Biochemist: The target is the bacterial sulfur reduction protein DsrE: MTDNVVIVLSCGTDNPNRSTRALFLAMAAHKEGKNVTVFLLDDGVNIAIQGITENIRAATGDSADDHLSYLQANNVPILVCTPCAKYRRMTEENMIEGARLATGAELIGLSCNGTVISL

The starting nanobody is: EVQLVESGGGLVQPGGSLRLSCAASGRTIYYYAMAWYRQAPGKGRELVAGILGKDRITYADSVKGRFTISRDNAKNTLYLQMNSLRPEDTAVYYCAASKRARRGWLSPDGSRYDYWGQGTLVTVSS

In silico complex, binder last:
């Protein structure tokens, strides 16, 4: 069993550097063989909206959009805070493939069974 | 940008085999959602097979057991091995790709794909 890592991201387009770093860390952890989950909260939920990451530009020059494509292709779970998404009128139909709505209880469960990196 | 070039089409007798290739350039396609679509004369475009990542593969019912989709990451190329070909497989075959799978990425009409090849004609007739 590989180590469990939960990347919690509370920023999206409002903080392009932080959102890019979080997605990069999820990718890096997966490449290291970790069992990775990404949990999107607050403004971070907009990362799951189809097309949004195309507009993120990080000062480090790497691409949040590319990191997200890696995560999807490797079946890394992308969990989206339900009340945060509902407030923003998001539906699973306008989300990327592989993203799903999730609860705070699920996040707490993940945090009890792994290492949390929160950005 | 990604450019896709199909090859391997041709005339083949019923029961025969062909292997289609879709060479990609511009970017590595390992992370992409990719699919083969086909369009018979006078018909709409239809899904043949789709692949996402290394292990999410789907086939249309009409080709299951006869066709195999695969991807060679080292050659940046998507393949379709077509066996036991039938006259109803006659069509122009198109390779499609999208950097990210949208919901509905296996749609019958291919509306969820950004990049398309020009197509390669497969004719199955005696």
């Amino acid at each position: 069993m590989t180590d469990n890592v939960v990347i919690v991201l509370s920023c999206g387009t409002d903080n392009p550097n932080r959102s890019t770093r979080a997605l990069f860390l999820a990718m890096a952890a997966h490449k290291e063989g970790k069992n990775v989950t990404v949990f999107l909260l607050d403004d971070g939920v907009n990362i799951a909206i189809q097309g949004i990451t195309e507009n993120i530009r990080a000062a480090t020059g790497d691409s949040a959009d590319d990191h997200l494509s890696y995560l999807q292709a490797n079946n890394v779970p992308i969990l989206v805070c339900t009340p945060c998404a509902k407030y923003r009128r998001m539906t699973e139909e306008n989300m990327i493939e592989g993203a799903r709505l999730a609860t705070g209880a699920e996040l707490i469960g993940l945090s009890c069974n792994g290492t949390v990196i929160s950005l | 940008e990604v450019q896709l070039v199909e090859s391997g089409g041709g005339l083949v007798q019923p029961g025969g085999s062909l292997r289609l290739s879709c060479a990609a350039s511009g970017r590595t396609i390992y992370y992409y959602a990719m699919a083969w679509y086909r369009q018979a004369p006078g018909k709409g475009r239809e899904l043949v097979a789709g692949i996402l990542g290394k292990d999410r593969i789907t086939y249309a019912d009409s080709v299951k057991g006869r066709f195999t989709i695969s991807r060679d990451n080292a050659k940046n190329t998507l393949y379709l091995q077509m066996n036991s070909l039938r006259p109803e497989d006659t069509a122009v075959y198109y390779c499609a790709a999208s950097k990210r799978a949208r919901r509905g990425w296996l749609s019958p009409d291919g509306s969820r794909y950004d990049y398309w090849g020009q197509g390669t004609l497969v004719t199955v007739s005696s």

Structural biologist: All structures and binding outcomes here are computed predictions, not measurements.

Biochemist: Step 1 is K99→H/R102→A in the binder. Should I worry about binding?

Structural biologist: Yes, it is predicted to worsen, so the starting design remains our reference. In the binder's CDR3 loop, K99 forms salt bridges with target D65 and D66, while R102 rests against target Q50. The variant cannot be placed reliably. Losing positive charge beside those aspartates may hurt, but neither swap is isolated.

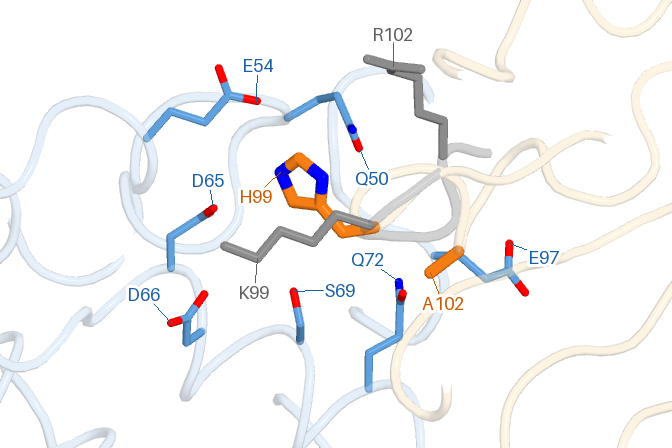
K99→H/R102→A overlaid on the reference pose, with old side chains gray, new ones orange and target residues, including Q50, D65 and D66, blue. The close-ups each come from a single predicted structure, whose polar contacts are dashed; only those that persist from model to model count as bonds in the text.

Biochemist: Is Y31→F/L52→V/R100→Y predicted to bind more tightly than the reference?

Structural biologist: No, less tightly. In the reference, CDR1's Y31 lies against target S69, Y70 and A73, CDR2's L52 grazes target Q72 and A73, and CDR3's R100 pairs with target D65. The new pose is uncertain, leaving the cause open.

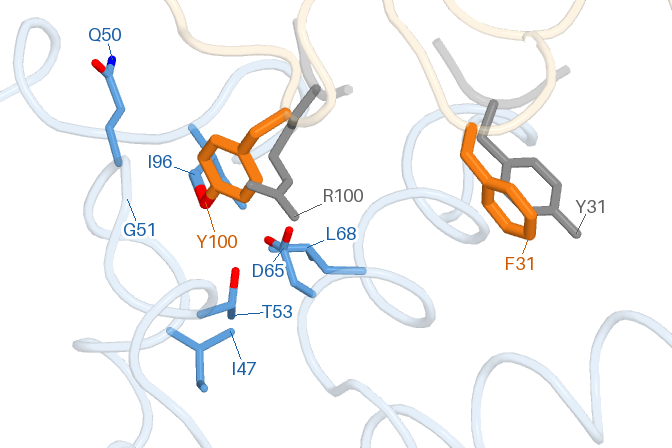
R100→Y and Y31→F, with target G51, D65 and I96.

Biochemist: What is the outcome of Y30→S/R100→Y?

Structural biologist: A large predicted improvement, and it becomes the reference. Position 100 trades its salt bridge for a hydrogen bond to the backbone of target G51, still touching target I96. Binder position 30 makes no lasting contact either way, so tyrosine 100 is the likelier contributor. Step 2 also contains it, however, so the accompanying swaps matter.

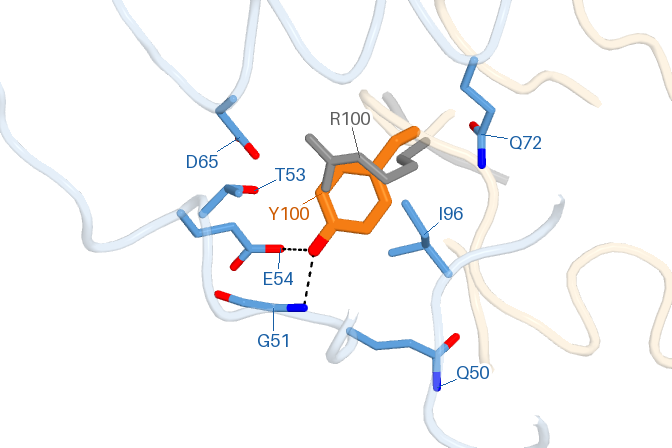
R100→Y, with target G51, D65 and I96.

Biochemist: I'm worried R56→K/Y100→H might harm binding. Should I be?

Structural biologist: Yes, weaker binding is expected. In CDR2, position 56 exchanges hydrogen bonds with target Q72 and N75 for a salt bridge to target E97. H100 leaves target G51 and I96 for D65, L68 and S69. Either exchange could be responsible.

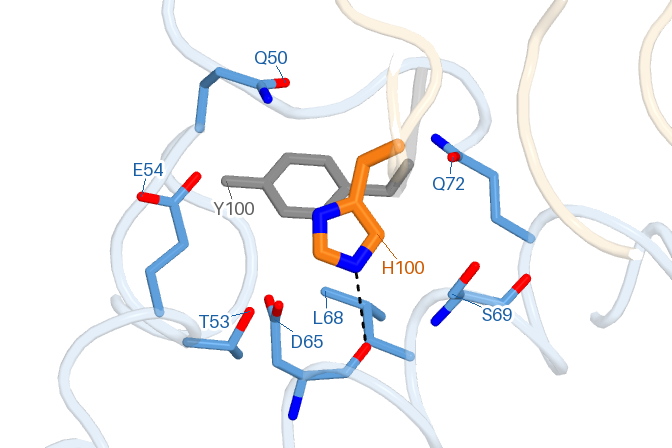
Y100→H, with target D65, L68 and S69.

Biochemist: Does Y100→H alone tighten predicted binding?

Structural biologist: No, computed binding is far weaker, with no dependable pose. The smaller histidine probably cannot reproduce tyrosine's reach to target G51 and I96. The milder loss in step 4 suggests that binder K56 partly compensates there.

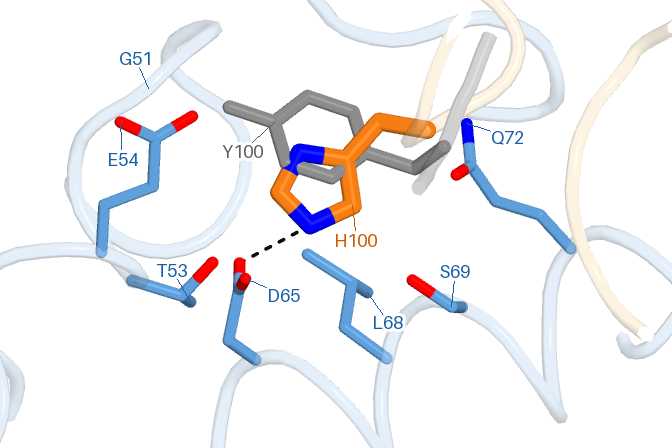
Y100→H, with target G51, D65 and Q72.

Biochemist: What comes of A101→F/R102→N?

Structural biologist: A large predicted reduction. Binder A101 hydrogen-bonds through its backbone to target Q72 and E97, and the reference's R102 forms a salt bridge with target E54. The variant's placement is unclear, but a ring could crowd those backbone bonds, and asparagine lacks the charge.

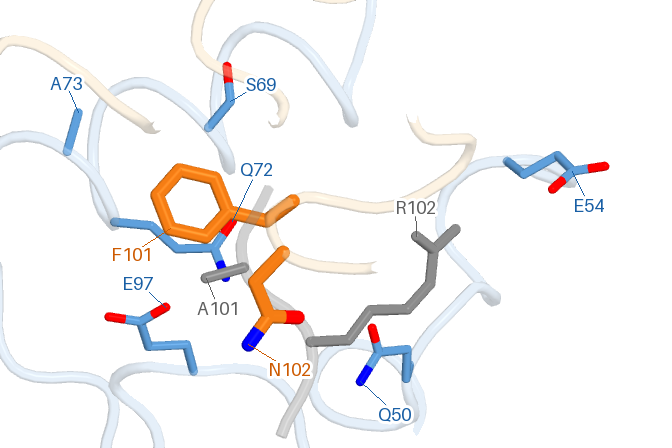
A101→F/R102→N, with target E54, Q72 and E97.

Biochemist: Is Y32→H/A101→F cause for concern?

Structural biologist: Yes, predicted binding falls sharply, and no clear pose emerges. Binder Y32 only brushes target S69, whereas A101 sits against target E97. With phenylalanine again involved, I suspect position 101 has little room.

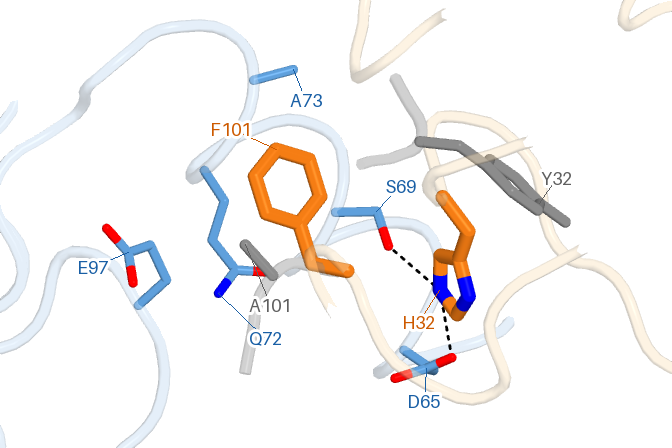
Y32→H/A101→F, with target S69, Q72 and E97.

Biochemist: Is K99→R/W105→K/Y113→M expected to bind more tightly than the reference?

Structural biologist: No, far less tightly. Within CDR3, K99 pairs with target D65 and D66, W105 leans on target E97, and Y113 has no stable target contact. Without a trustworthy new pose, the contacts cannot say which swap hurts.

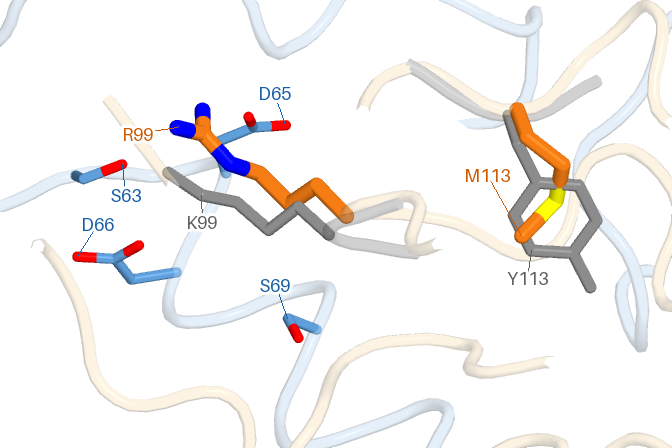
K99→R and Y113→M overlaid on the reference pose, with target D65 and D66.

Biochemist: How does Y31→E/R56→S/R103→T turn out?

Structural biologist: Predicted binding drops steeply, and the pose is unresolved. CDR3's R103 hydrogen-bonds to the target backbone at E92, I96 and A99, and R56 reaches target Q72 and N75. Shorter side chains may miss those partners, while glutamate removes binder Y31's aromatic surface.

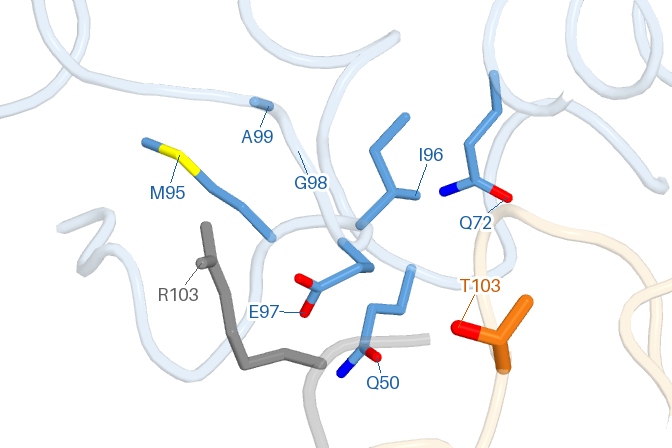
R103→T overlaid on the reference pose, with target I96, E97 and A99.

Biochemist: Should I worry about R102→N/R112→M?

Structural biologist: Yes, binding is predicted to be much worse. Binder R112 merely skims target Q50, while R102 contacts it and pairs with target E54. The new contacts are uncertain, but losing that charge pair would also fit step 6.

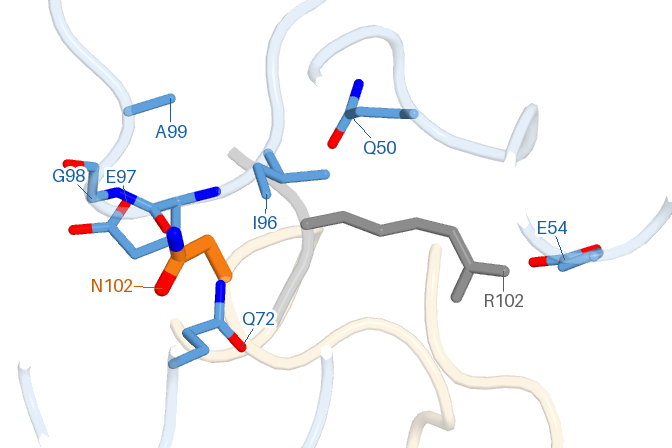
R102→N overlaid on the reference pose, with target Q50 and E54.

Biochemist: Does K99→A/R103→I give a tighter modelled complex?

Structural biologist: No, a far weaker one, with no settled pose. These nonpolar side chains cannot replace K99's salt bridges to target D65 and D66 or R103's hydrogen bonds to the target backbone. Either loss might suffice.

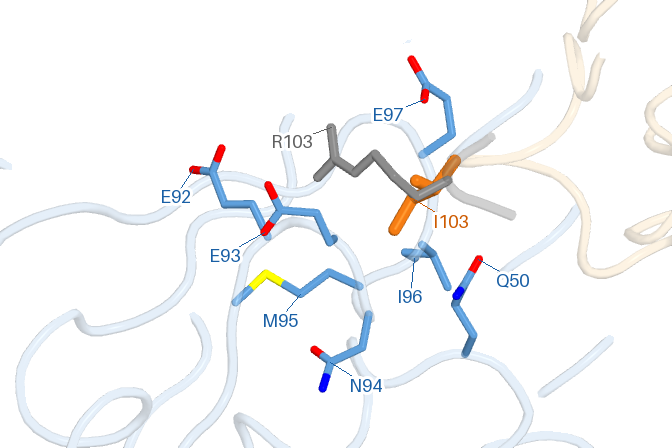
R103→I overlaid on the reference pose, with target E92, I96 and E97.

Biochemist: What is the result of R56→Q/A101→Y?

Structural biologist: A large reduction in predicted binding, without a reliable placement. Glutamine may miss R56's bonds to target Q72 and N75. Another ring at binder position 101 again suggests crowding near target E97, though no step isolates it.

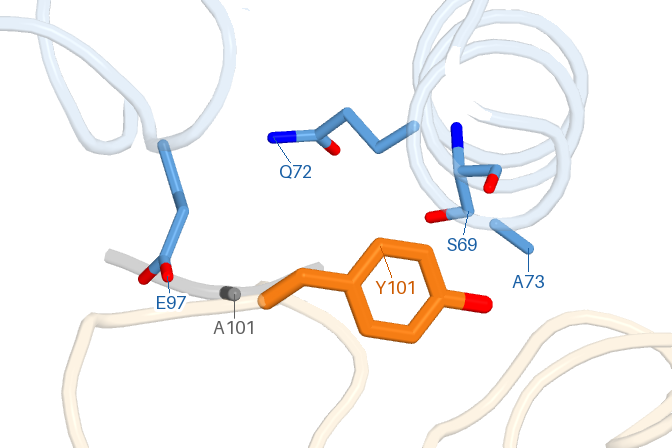
A101→Y, with target Q72, A73 and E97.

Biochemist: Might Y32→H/G53→P/R103→F damage binding?

Structural biologist: Yes, severely, by prediction. Binder Y32 and G53 lightly touch target S69 and A73, respectively. The variant's pose is doubtful, but phenylalanine cannot donate R103's side-chain hydrogen bonds, and proline could distort CDR2.

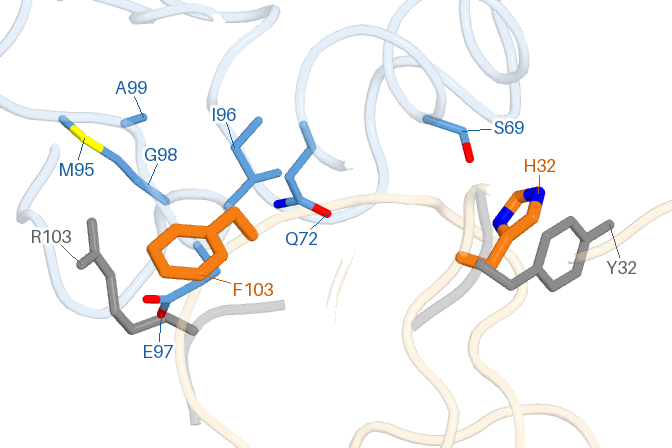
R103→F and Y32→H overlaid on the reference pose, with target S69, I96 and A99.

Biochemist: Is Y32→F/K99→R/L106→G predicted to bind more tightly?

Structural biologist: No, about as tightly, so the step 3 reference stays. R99 forms a salt bridge with target E54 instead of D65 and D66, perhaps an even trade. F32 loses a glancing contact with target S69, and binder position 106 has no persistent contact before or after.

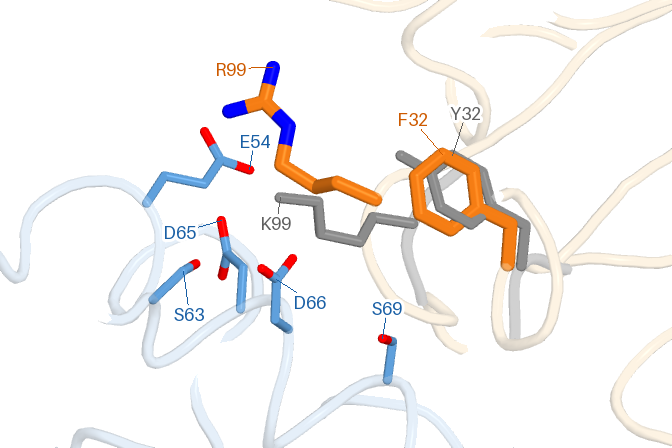
K99→R and Y32→F, with target E54, D65 and D66.

Biochemist: What is the outcome of K99→R/W105→K/L106→G?

Structural biologist: A predicted improvement, making it the reference. The pose shifts, with R99 keeping the salt bridges to target D65 and D66. Where W105 lay against target E97, K105 pairs with target E92 and bonds to the target backbone at M95 and A99. G106 grazes target E92 and E93. Binder K54 gains backbone bonds to target A73 and N75, while binder Y31 leaves target Y70 and A73 for D66.

Step 8 shares R99 and K105, and step 14 shares R99 and G106, so the combination seems to matter. Perhaps flexible glycine lets the lysine reach its acidic partner.

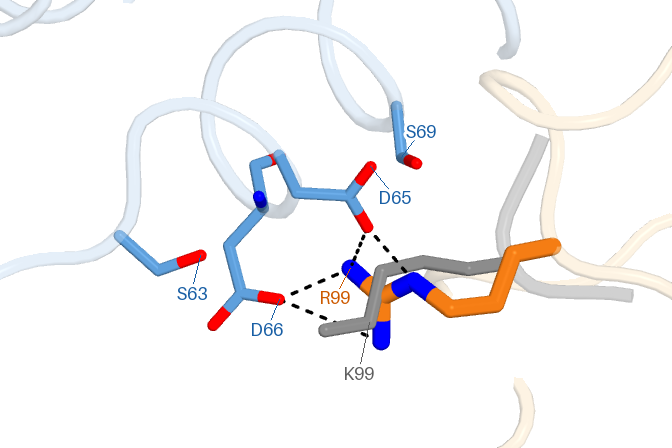
K99→R, with target D65, D66 and S69.

Biochemist: Should S98→V worry me?

Structural biologist: No, it is predicted to enhance binding, and it joins the reference. Neither residue at this CDR3 position steadily touches the target, so contacts do not explain the gain. The branched valine might steady the loop's base.

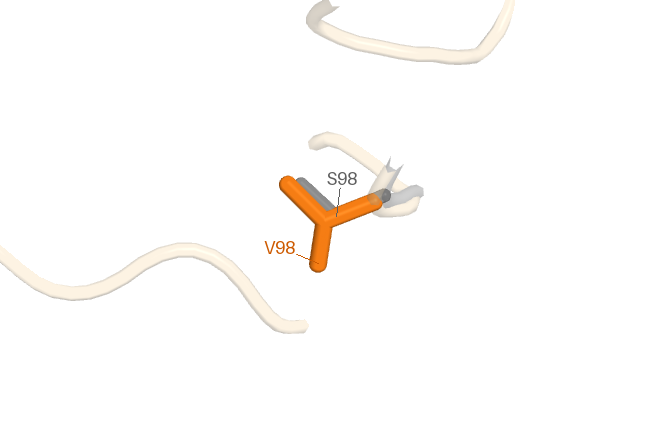
S98→V, with no target residue close enough to draw.

Biochemist: Is Y100→Q/R103→L expected to bind more tightly than that reference?

Structural biologist: No, far less tightly. In the shifted pose, Y100 lies against target S69, Q72 and A73, and Q100 retains those contacts. L103 keeps the backbone bond to target E97 but loses arginine's salt bridge to it. That loss is a plausible cause, although removing the tyrosine ring may also count.

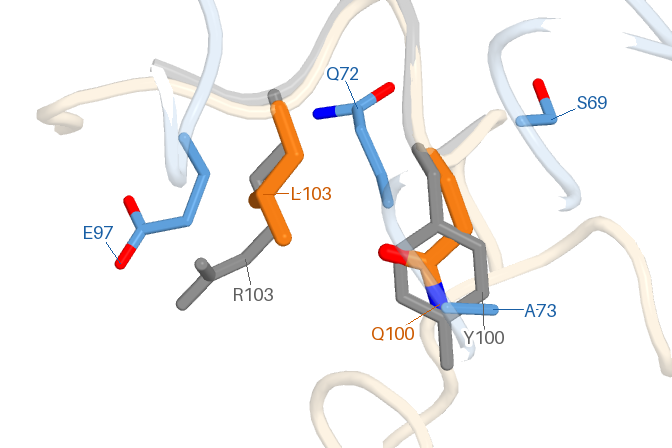
Y100→Q/R103→L, with target S69, Q72, A73 and E97.

Biochemist: Which design is best overall?

Structural biologist: The one from step 16, carrying Y30→S/S98→V/K99→R/R100→Y/W105→K/L106→G. It is predicted to bind far better than the start, with a confidently modelled interface.

Its sequence is: EVQLVESGGGLVQPGGSLRLSCAASGRTISYYAMAWYRQAPGKGRELVAGILGKDRITYADSVKGRFTISRDNAKNTLYLQMNSLRPEDTAVYYCAAVRYARRGKGSPDGSRYDYWGQGTLVTVSS

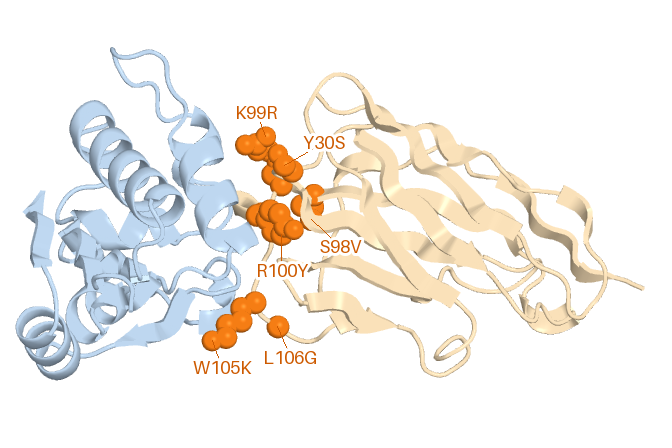
The whole final complex, with the target pale blue, the binder pale orange and side chains that differ from the start as orange spheres.

Biochemist: So what does this target want from a binder?

Structural biologist: The predictions favor a positively charged CDR3 matched to the target's acidic residues: binder R99 with D65 and D66, R102 with E54, R103 with E97, and K105 with E92. They also favor tyrosine at binder position 100, against the target helix bearing S69, Q72 and A73, and a small alanine at 101, whose backbone hydrogen-bonds to the target. Binder Y31 adds packing, K54 and R56 add hydrogen bonds, and V98 and perhaps G106 help indirectly.

They disfavor histidine at binder position 100, aromatic rings at 101, and uncharged replacements at 99, 102 or 103. Only the histidine is examined alone, so the other warnings are inferences from combined swaps.